# A nanobody against a thioredoxin domain-containing protein

The target is a thioredoxin domain-containing protein from Neoptera: MLKTSKIFGLRGIFSKSVSSTSASAKSFVIKDHYEFDKKVVNSDVPVIVNFHAEWCDPCKILTPLMETLLSDTKDVNLAVIDVDNNYDLVETFEVKAVPAVLAFRNGVVIDKFIGLIDNKVIEELINKLKVKQV

The starting nanobody, numbered sequentially along its chain, is: QVQLQESGGGLVQAGGSLRLSCAASRSNISDYDMNWYRQPPGMQRELVATIYVGGITEYADSVKGRFTISRDRARNTVYLQMNSLKPEDTGVYYCNAKRWGGGPSGTEEYWGQGTQVTVSS

Modelled complex:
């Protein structure tokens, strides 16, 4: 089931820093499955994917928390997906509720969380994504 | 569909303690944001405490420091430990499970029947 995520092979950013020496995380809003393939599946770095909605009260806690925890790292990107505009991705990744967090590395989902997770879980995920398996 | 059953309410003197329980069936409580609400006599239902799926908790200012929400995943039960009870804590306490929909079922919300808490002077 998660193996089908490889058909979404893409890479990129919604806002590219002109200063390539910046230590800022790249954060981008995913508008469709082509952007997802480009910026998530085919990303050179791991990507944390945040599924959210405007009507979702706990999403209002998680979204700024994710942005804060990822703001100073260049080794992990953040992709933001509005579920109201991405029904195909919601279905493909079985996002039954929001907020939801998926972690991608080399085009493969390595973790999935449904619901509001805390700072500790997010920090552990970031560290896990930075450390390559031997 | 989630079914919720509250218990542990009763009459208690001011300064006393109670522990409310909310046993869930037909779903795992770990998949839901779990809430306690209360309805004081003649007033609207108000949110008291929340435990989110990942364990973050939030409390109404009126109960912060006195009440603790927790869950026991093995018993599929959420608790509200109420300490230093005051007469203004009197009301019917309701358990609530909420899941913010990301798919075809939409947002889900389920309520228990409530349990009466009466705090006497």

Every structure and binding effect here is computed, and none is measured.

## CDR2 and CDR1

We begin with Y52K, in the binder's CDR2, and the calculation suggests far poorer binding to the target. The tyrosine rests against the target's P58, I61 and L116, all nonpolar. With lysine, the model cannot place the binder reliably. A flexible, charged chain is probably a poor substitute for a broad ring on such a greasy patch.

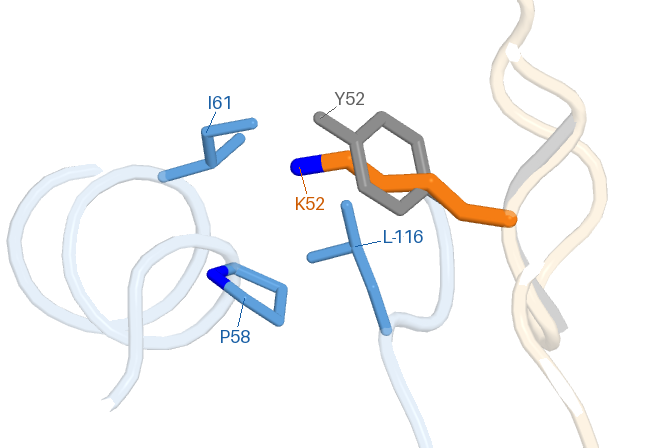
Y52K is overlaid on the earlier pose near target P58, I61 and L116, with the old side chain gray, the new one orange and the target's residues blue. Each close-up shows one of several predicted models, with close polar atoms joined by dashes; the discussion ignores those that don't recur across predictions.

When V53Y is applied next door, binding should weaken sharply. The valine lies against target G115, and the tyrosine keeps that contact while also reaching I114. The contacts don't explain the loss, but they warn us that touching more of the target need not help.

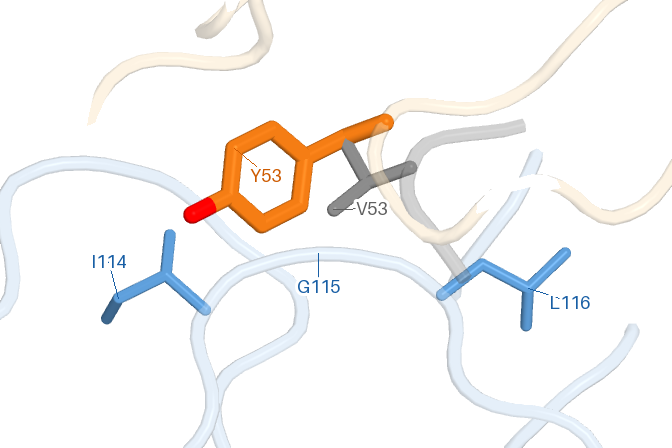
V53Y is shown with target I114, G115 and L116.

D33I, placed in CDR1, is predicted to shift binding very unfavorably. The aspartate only grazes target P58, yet with isoleucine no dependable pose emerges. Perhaps D33 supports the binder's own loops, which its target contacts would not reveal.

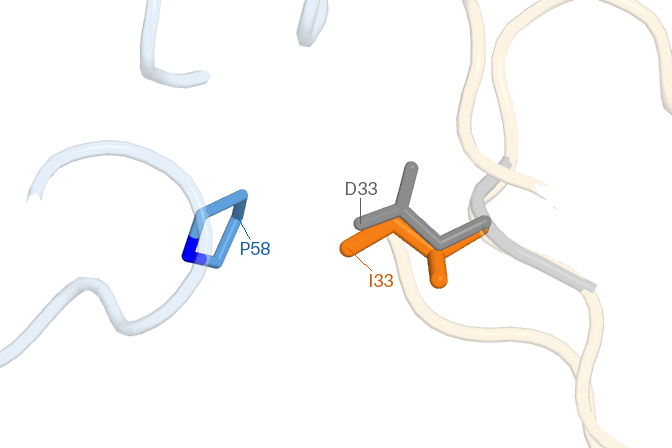
D33I is overlaid on the earlier pose beside target P58.

Following D33L, Y52F and E58Q together, the binder is expected to hold the target far less tightly. It also docks differently. The ring at 52 leaves target P58, I61 and L116 for D111 and K112. Binder position 58, which had brushed target I61, now hydrogen-bonds to the K112 backbone, and L33 finds no lasting partner. We cannot pin this on any one mutation, and the starting design remains the running best.

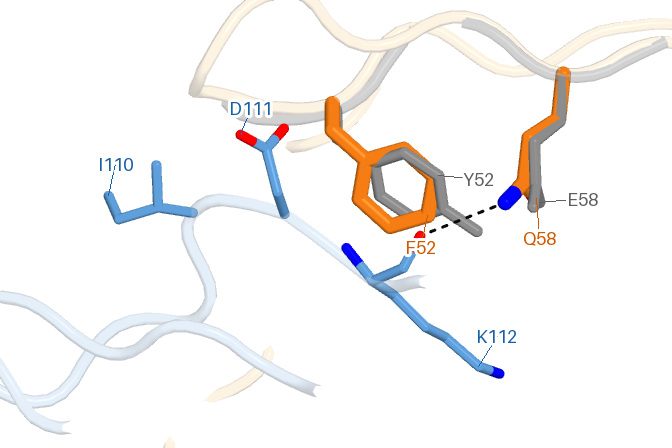
Y52F and E58Q are shown near target I110, D111 and K112, with the old binder overlaid on the new pose.

## CDR3 and CDR2 across the site

For G103I, in CDR3, the calculation suggests better binding. The glycine hardly reaches target V90, whereas isoleucine settles against Y87, in a target helix. A branched hydrocarbon suits an aromatic neighbor, and the gain plausibly comes from covering surface that glycine leaves bare. We carry G103I forward.

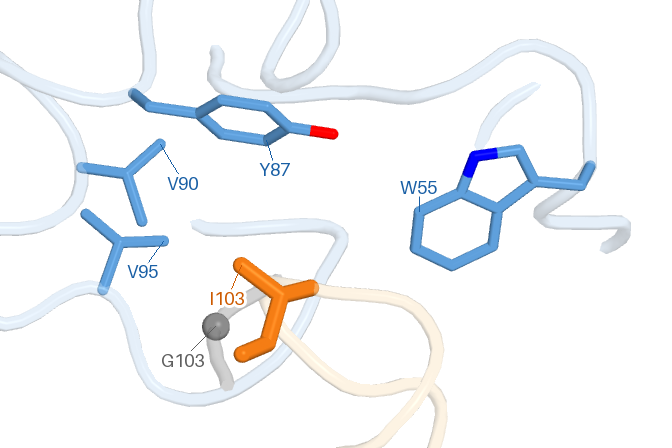
G103I is shown with target W55, Y87, V90 and V95.

When D33P, V53I and I103L are applied together, binding should weaken greatly. These positions had met target P58, G115 and Y87, respectively, and now the complex has no trustworthy pose. Two of the swaps look mild, while proline constrains the backbone, but this trial cannot separate their effects.

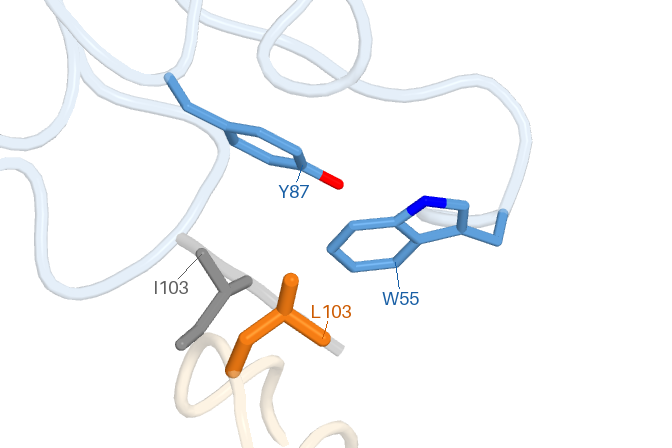
I103L is overlaid on the earlier pose near target W55 and Y87.

G54H, G102P and P104L, placed together in the running best, favorably shift predicted binding. In CDR2, G54 had a backbone hydrogen bond with target L116. Histidine instead bonds to the backbone of I114, in a target strand, and leans on G115 and I117. The binder's I56 also gains target I117, while its V53 loses G115.

In CDR3, proline at 102 gives up glycine's backbone bond with target K96 and nestles against V90 and K96. Leucine at 104 keeps the contact with target W55. The added side-chain contact may outweigh the lost bonds, though the credit belongs to the set. All three mutations join the running best.

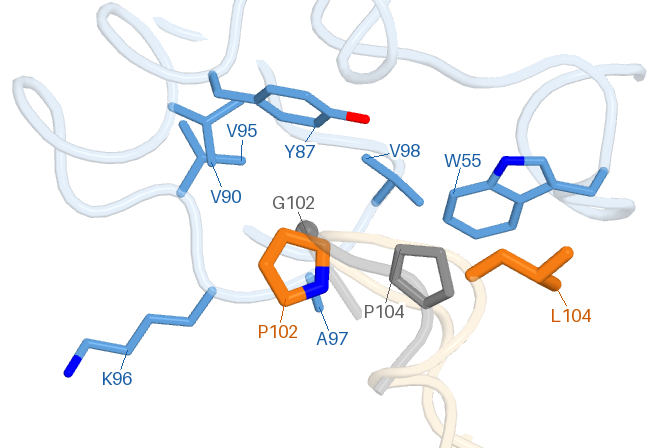
G102P and P104L are shown with target W55, Y87, V90 and V95 through V98.

Following Y52N, the binder is expected to hold the target far less tightly. Asparagine makes a hydrogen bond to the backbone of target L116, but gives up the tyrosine's packing against P58, I61 and L116. As with lysine, the likely lesson is that this patch needs broad nonpolar cover, and a hydrogen bond does not replace it.

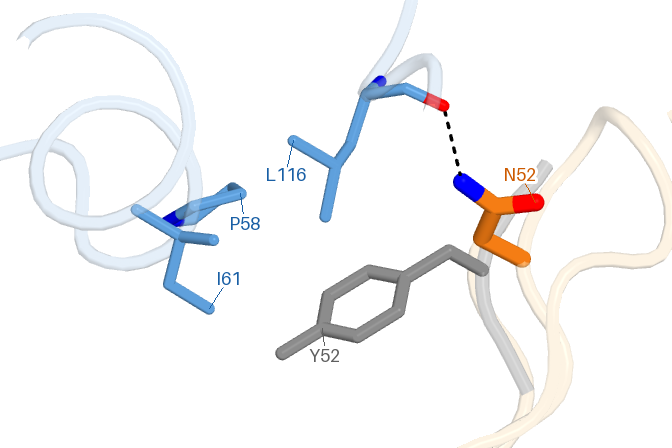
Y52N is shown with target P58, I61 and L116.

## The target's W55 to P58 stretch and its surroundings

Modelling W100V, in CDR3, suggests far poorer binding. The tryptophan spreads over target W55, C56, D57, P58 and V98, and its backbone hydrogen-bonds to that of V98. Valine keeps the bond and every neighbor except D57. So a similar set of neighbors can hide a large difference, presumably because valine covers much less surface than an indole ring.

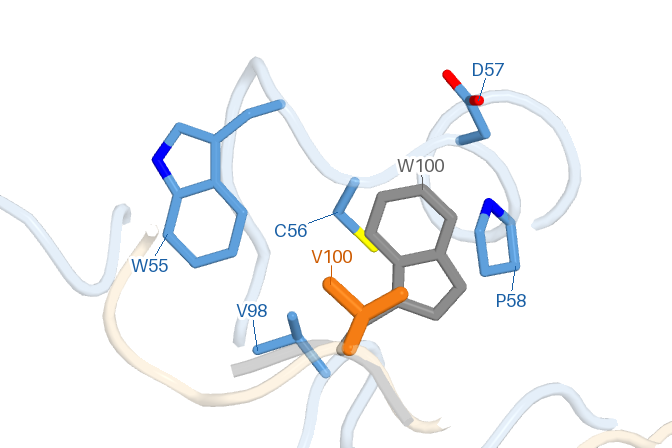
W100V is shown with target W55, C56, D57, P58 and V98.

When Y52L, E58V and P102A are applied together, binding should fall steeply. The mutations remove the ring on target P58, I61 and L116, the glutamate near I61, and the proline against V90 and K96. The model finds no convincing placement. Losing Y52 fits what we have seen, but the other mutations may contribute.

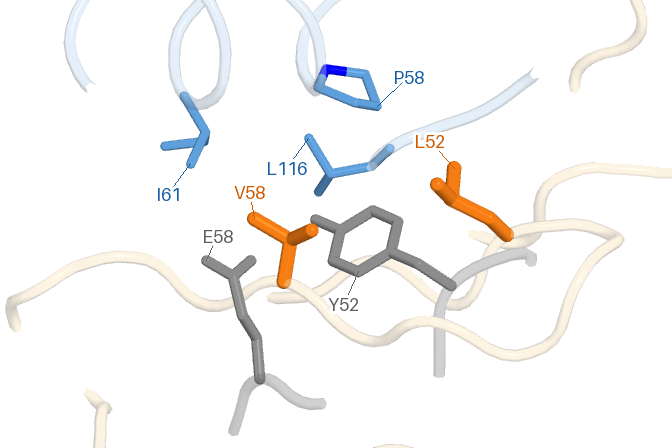
Y52L and E58V are shown with target P58, I61 and L116.

P102V, placed in the running best, leaves predicted binding about where it was. Valine keeps proline's neighbors, target V90 and K96, and adds V83, A97 and V98. Unlike proline, it has a backbone NH to donate, and the backbone bond with K96 returns. The binder's I103 picks up target V90, but its L104 loses W55. These gains and losses may cancel, and we keep proline.

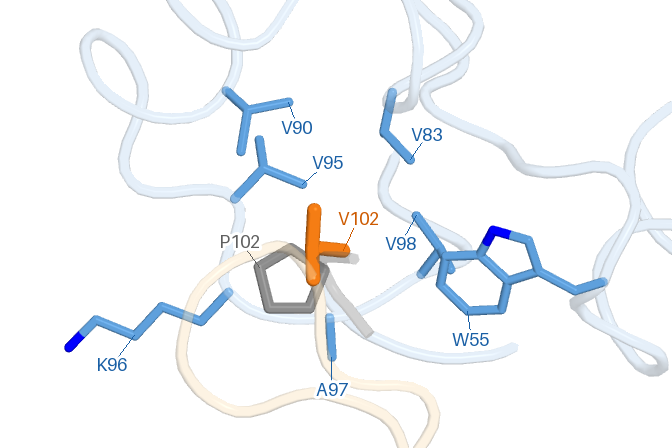
P102V is shown with target W55, V83, V90 and V95 through V98.

Following P102L, the binder is expected to hold the target less tightly. Leucine also restores the K96 backbone bond and reaches target W55, V83 and V95 through V98, though it loses V90. Meanwhile, the binder's I103 comes off Y87 and its L104 comes off W55. The loop seems to accommodate a compact residue here, while a longer one displaces its neighbors.

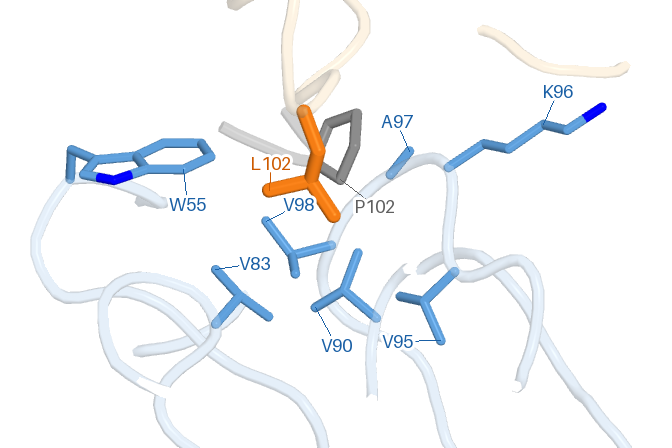
P102L is shown with target W55, V83, V90 and V95 through V98.

## The target loops around L116 and A97

For I56L, in CDR2, the calculation suggests poorer binding. Isoleucine lies along target L116, I117 and D118, while leucine retains only L116. The two are isomers, so shape is the likely cause: branching close to the backbone appears to fit this loop better.

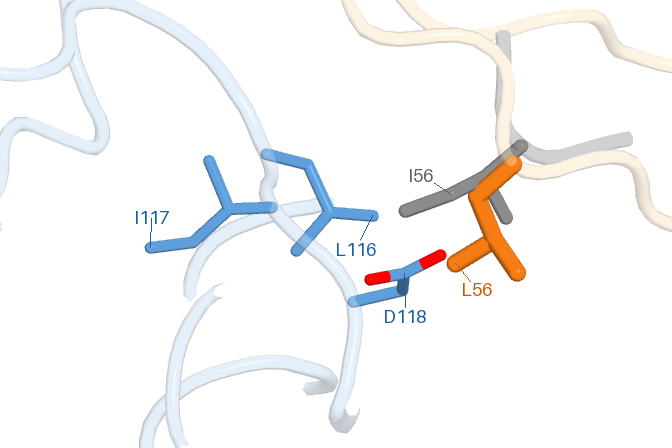
I56L is shown with target L116, I117 and D118.

When R99P is applied in CDR3, binding should weaken drastically. Arginine rests on target A97, and with proline the model cannot settle on a pose. Beyond removing that contact, proline may distort the backbone just before the binder's W100, which must line up with target V98.

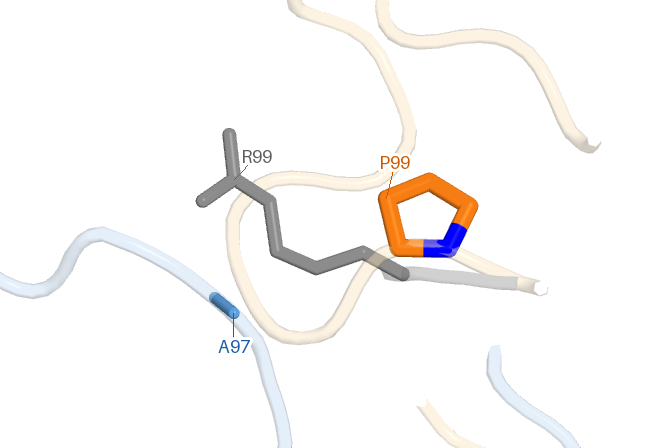
R99P is overlaid on the earlier pose beside target A97.

W100L, P102Q and T107I, placed together in CDR3, shift predicted binding very unfavorably. The indole over target W55 through P58 goes, as do the proline against V90 and K96 and the threonine skimming W55. No reliable pose remains. This agrees with W100V, although we cannot apportion the damage.

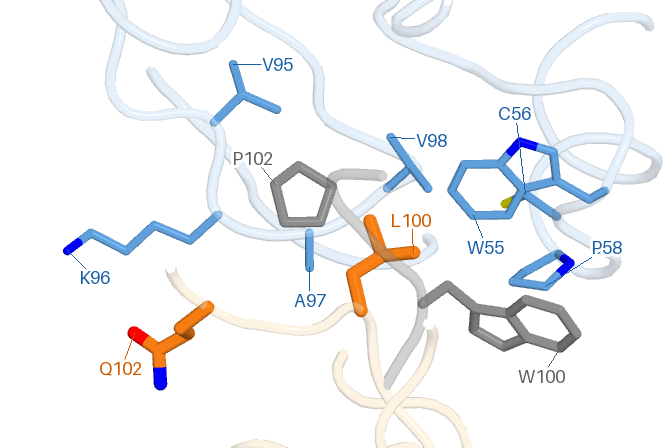
W100L and P102Q are overlaid on the earlier pose near target W55, C56, P58 and V95 through V98.

Following D33S, Y52L and I56L, the binder is expected to hold the target far less tightly. These positions had faced target P58, I61 and L116 through D118, and the model can no longer dock the binder with confidence. I56L is unfavorable alone, and the other two positions have taken no substitution well, so several losses may be adding up.

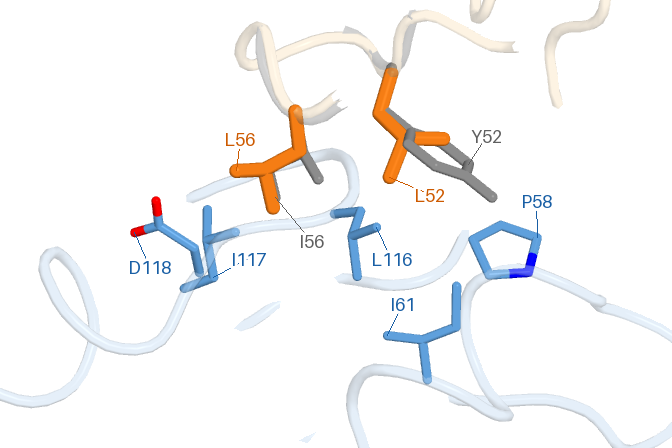
Y52L and I56L are overlaid on the earlier pose near target P58, I61, L116, I117 and D118.

## The rim of the interface

Modelling Y52W, I56Q and T107D together suggests far poorer binding. Tryptophan keeps the tyrosine's partners, target P58, I61 and L116. Glutamine, however, only brushes L116 and D118, where isoleucine had lain snugly. Position 107 still just skims target W55, and the binder's L104 loses that residue. The thinner nonpolar contact could explain the result, so we cannot judge Y52W alone.

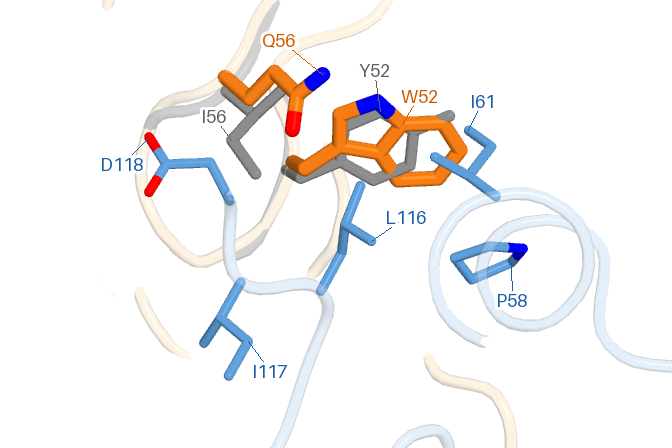
Y52W and I56Q are shown with target P58, I61, L116, I117 and D118.

When L104W is applied, binding should weaken. Leucine sits against target W55, but tryptophan turns to Y87 and V90, and the binder's I103 loses Y87. The large ring apparently takes over its neighbor's place while abandoning its own.

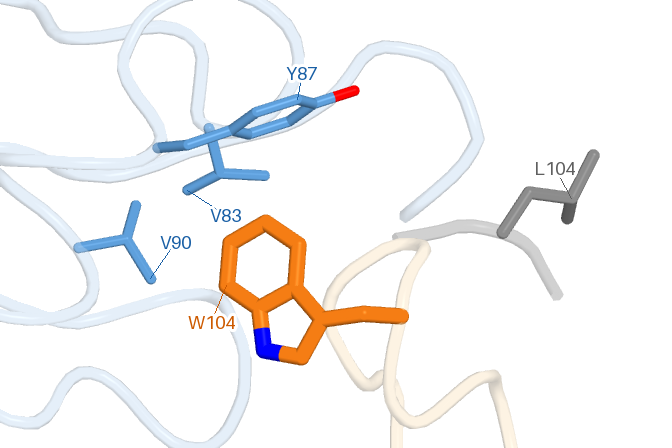
L104W is shown near target V83, Y87 and V90, with the old binder overlaid on the new pose.

## The whole interface

The best design overall carries G54H, G102P, G103I and P104L: QVQLQESGGGLVQAGGSLRLSCAASRSNISDYDMNWYRQPPGMQRELVATIYVHGITEYADSVKGRFTISRDRARNTVYLQMNSLKPEDTGVYYCNAKRWGPILSGTEEYWGQGTQVTVSS

It is predicted to bind far better than the starting nanobody, and its interface is modelled with confidence.

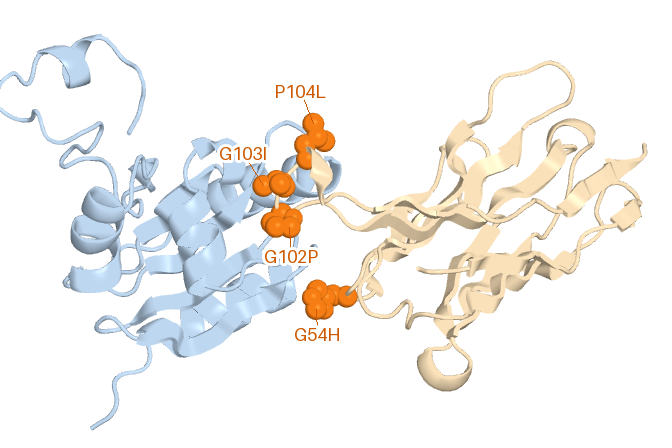
The final complex is shown with the target pale blue, the binder pale orange and the side chains that differ from the start as orange spheres.

So what does this target want? The predictions favor two aromatic anchors on the binder: Y52 over target P58, I61 and L116, and W100 over target W55 through P58, backbone-bonded to V98. Along the target's I114 to D118 stretch, they favor isoleucine at binder position 56 and, as part of a combined change, histidine at 54.

In CDR3, they favor keeping R99 on target A97, a compact proline or valine at 102, isoleucine at 103 against target Y87, and leucine at 104 against target W55. They argue against smaller or charged replacements for the anchors, proline at 99, and extra bulk at 53, 102 or 104. The binder's D33 is also best left alone, despite its faint contact. Throughout, the predictions favor covering bare nonpolar surface without pushing neighboring side chains off their partners.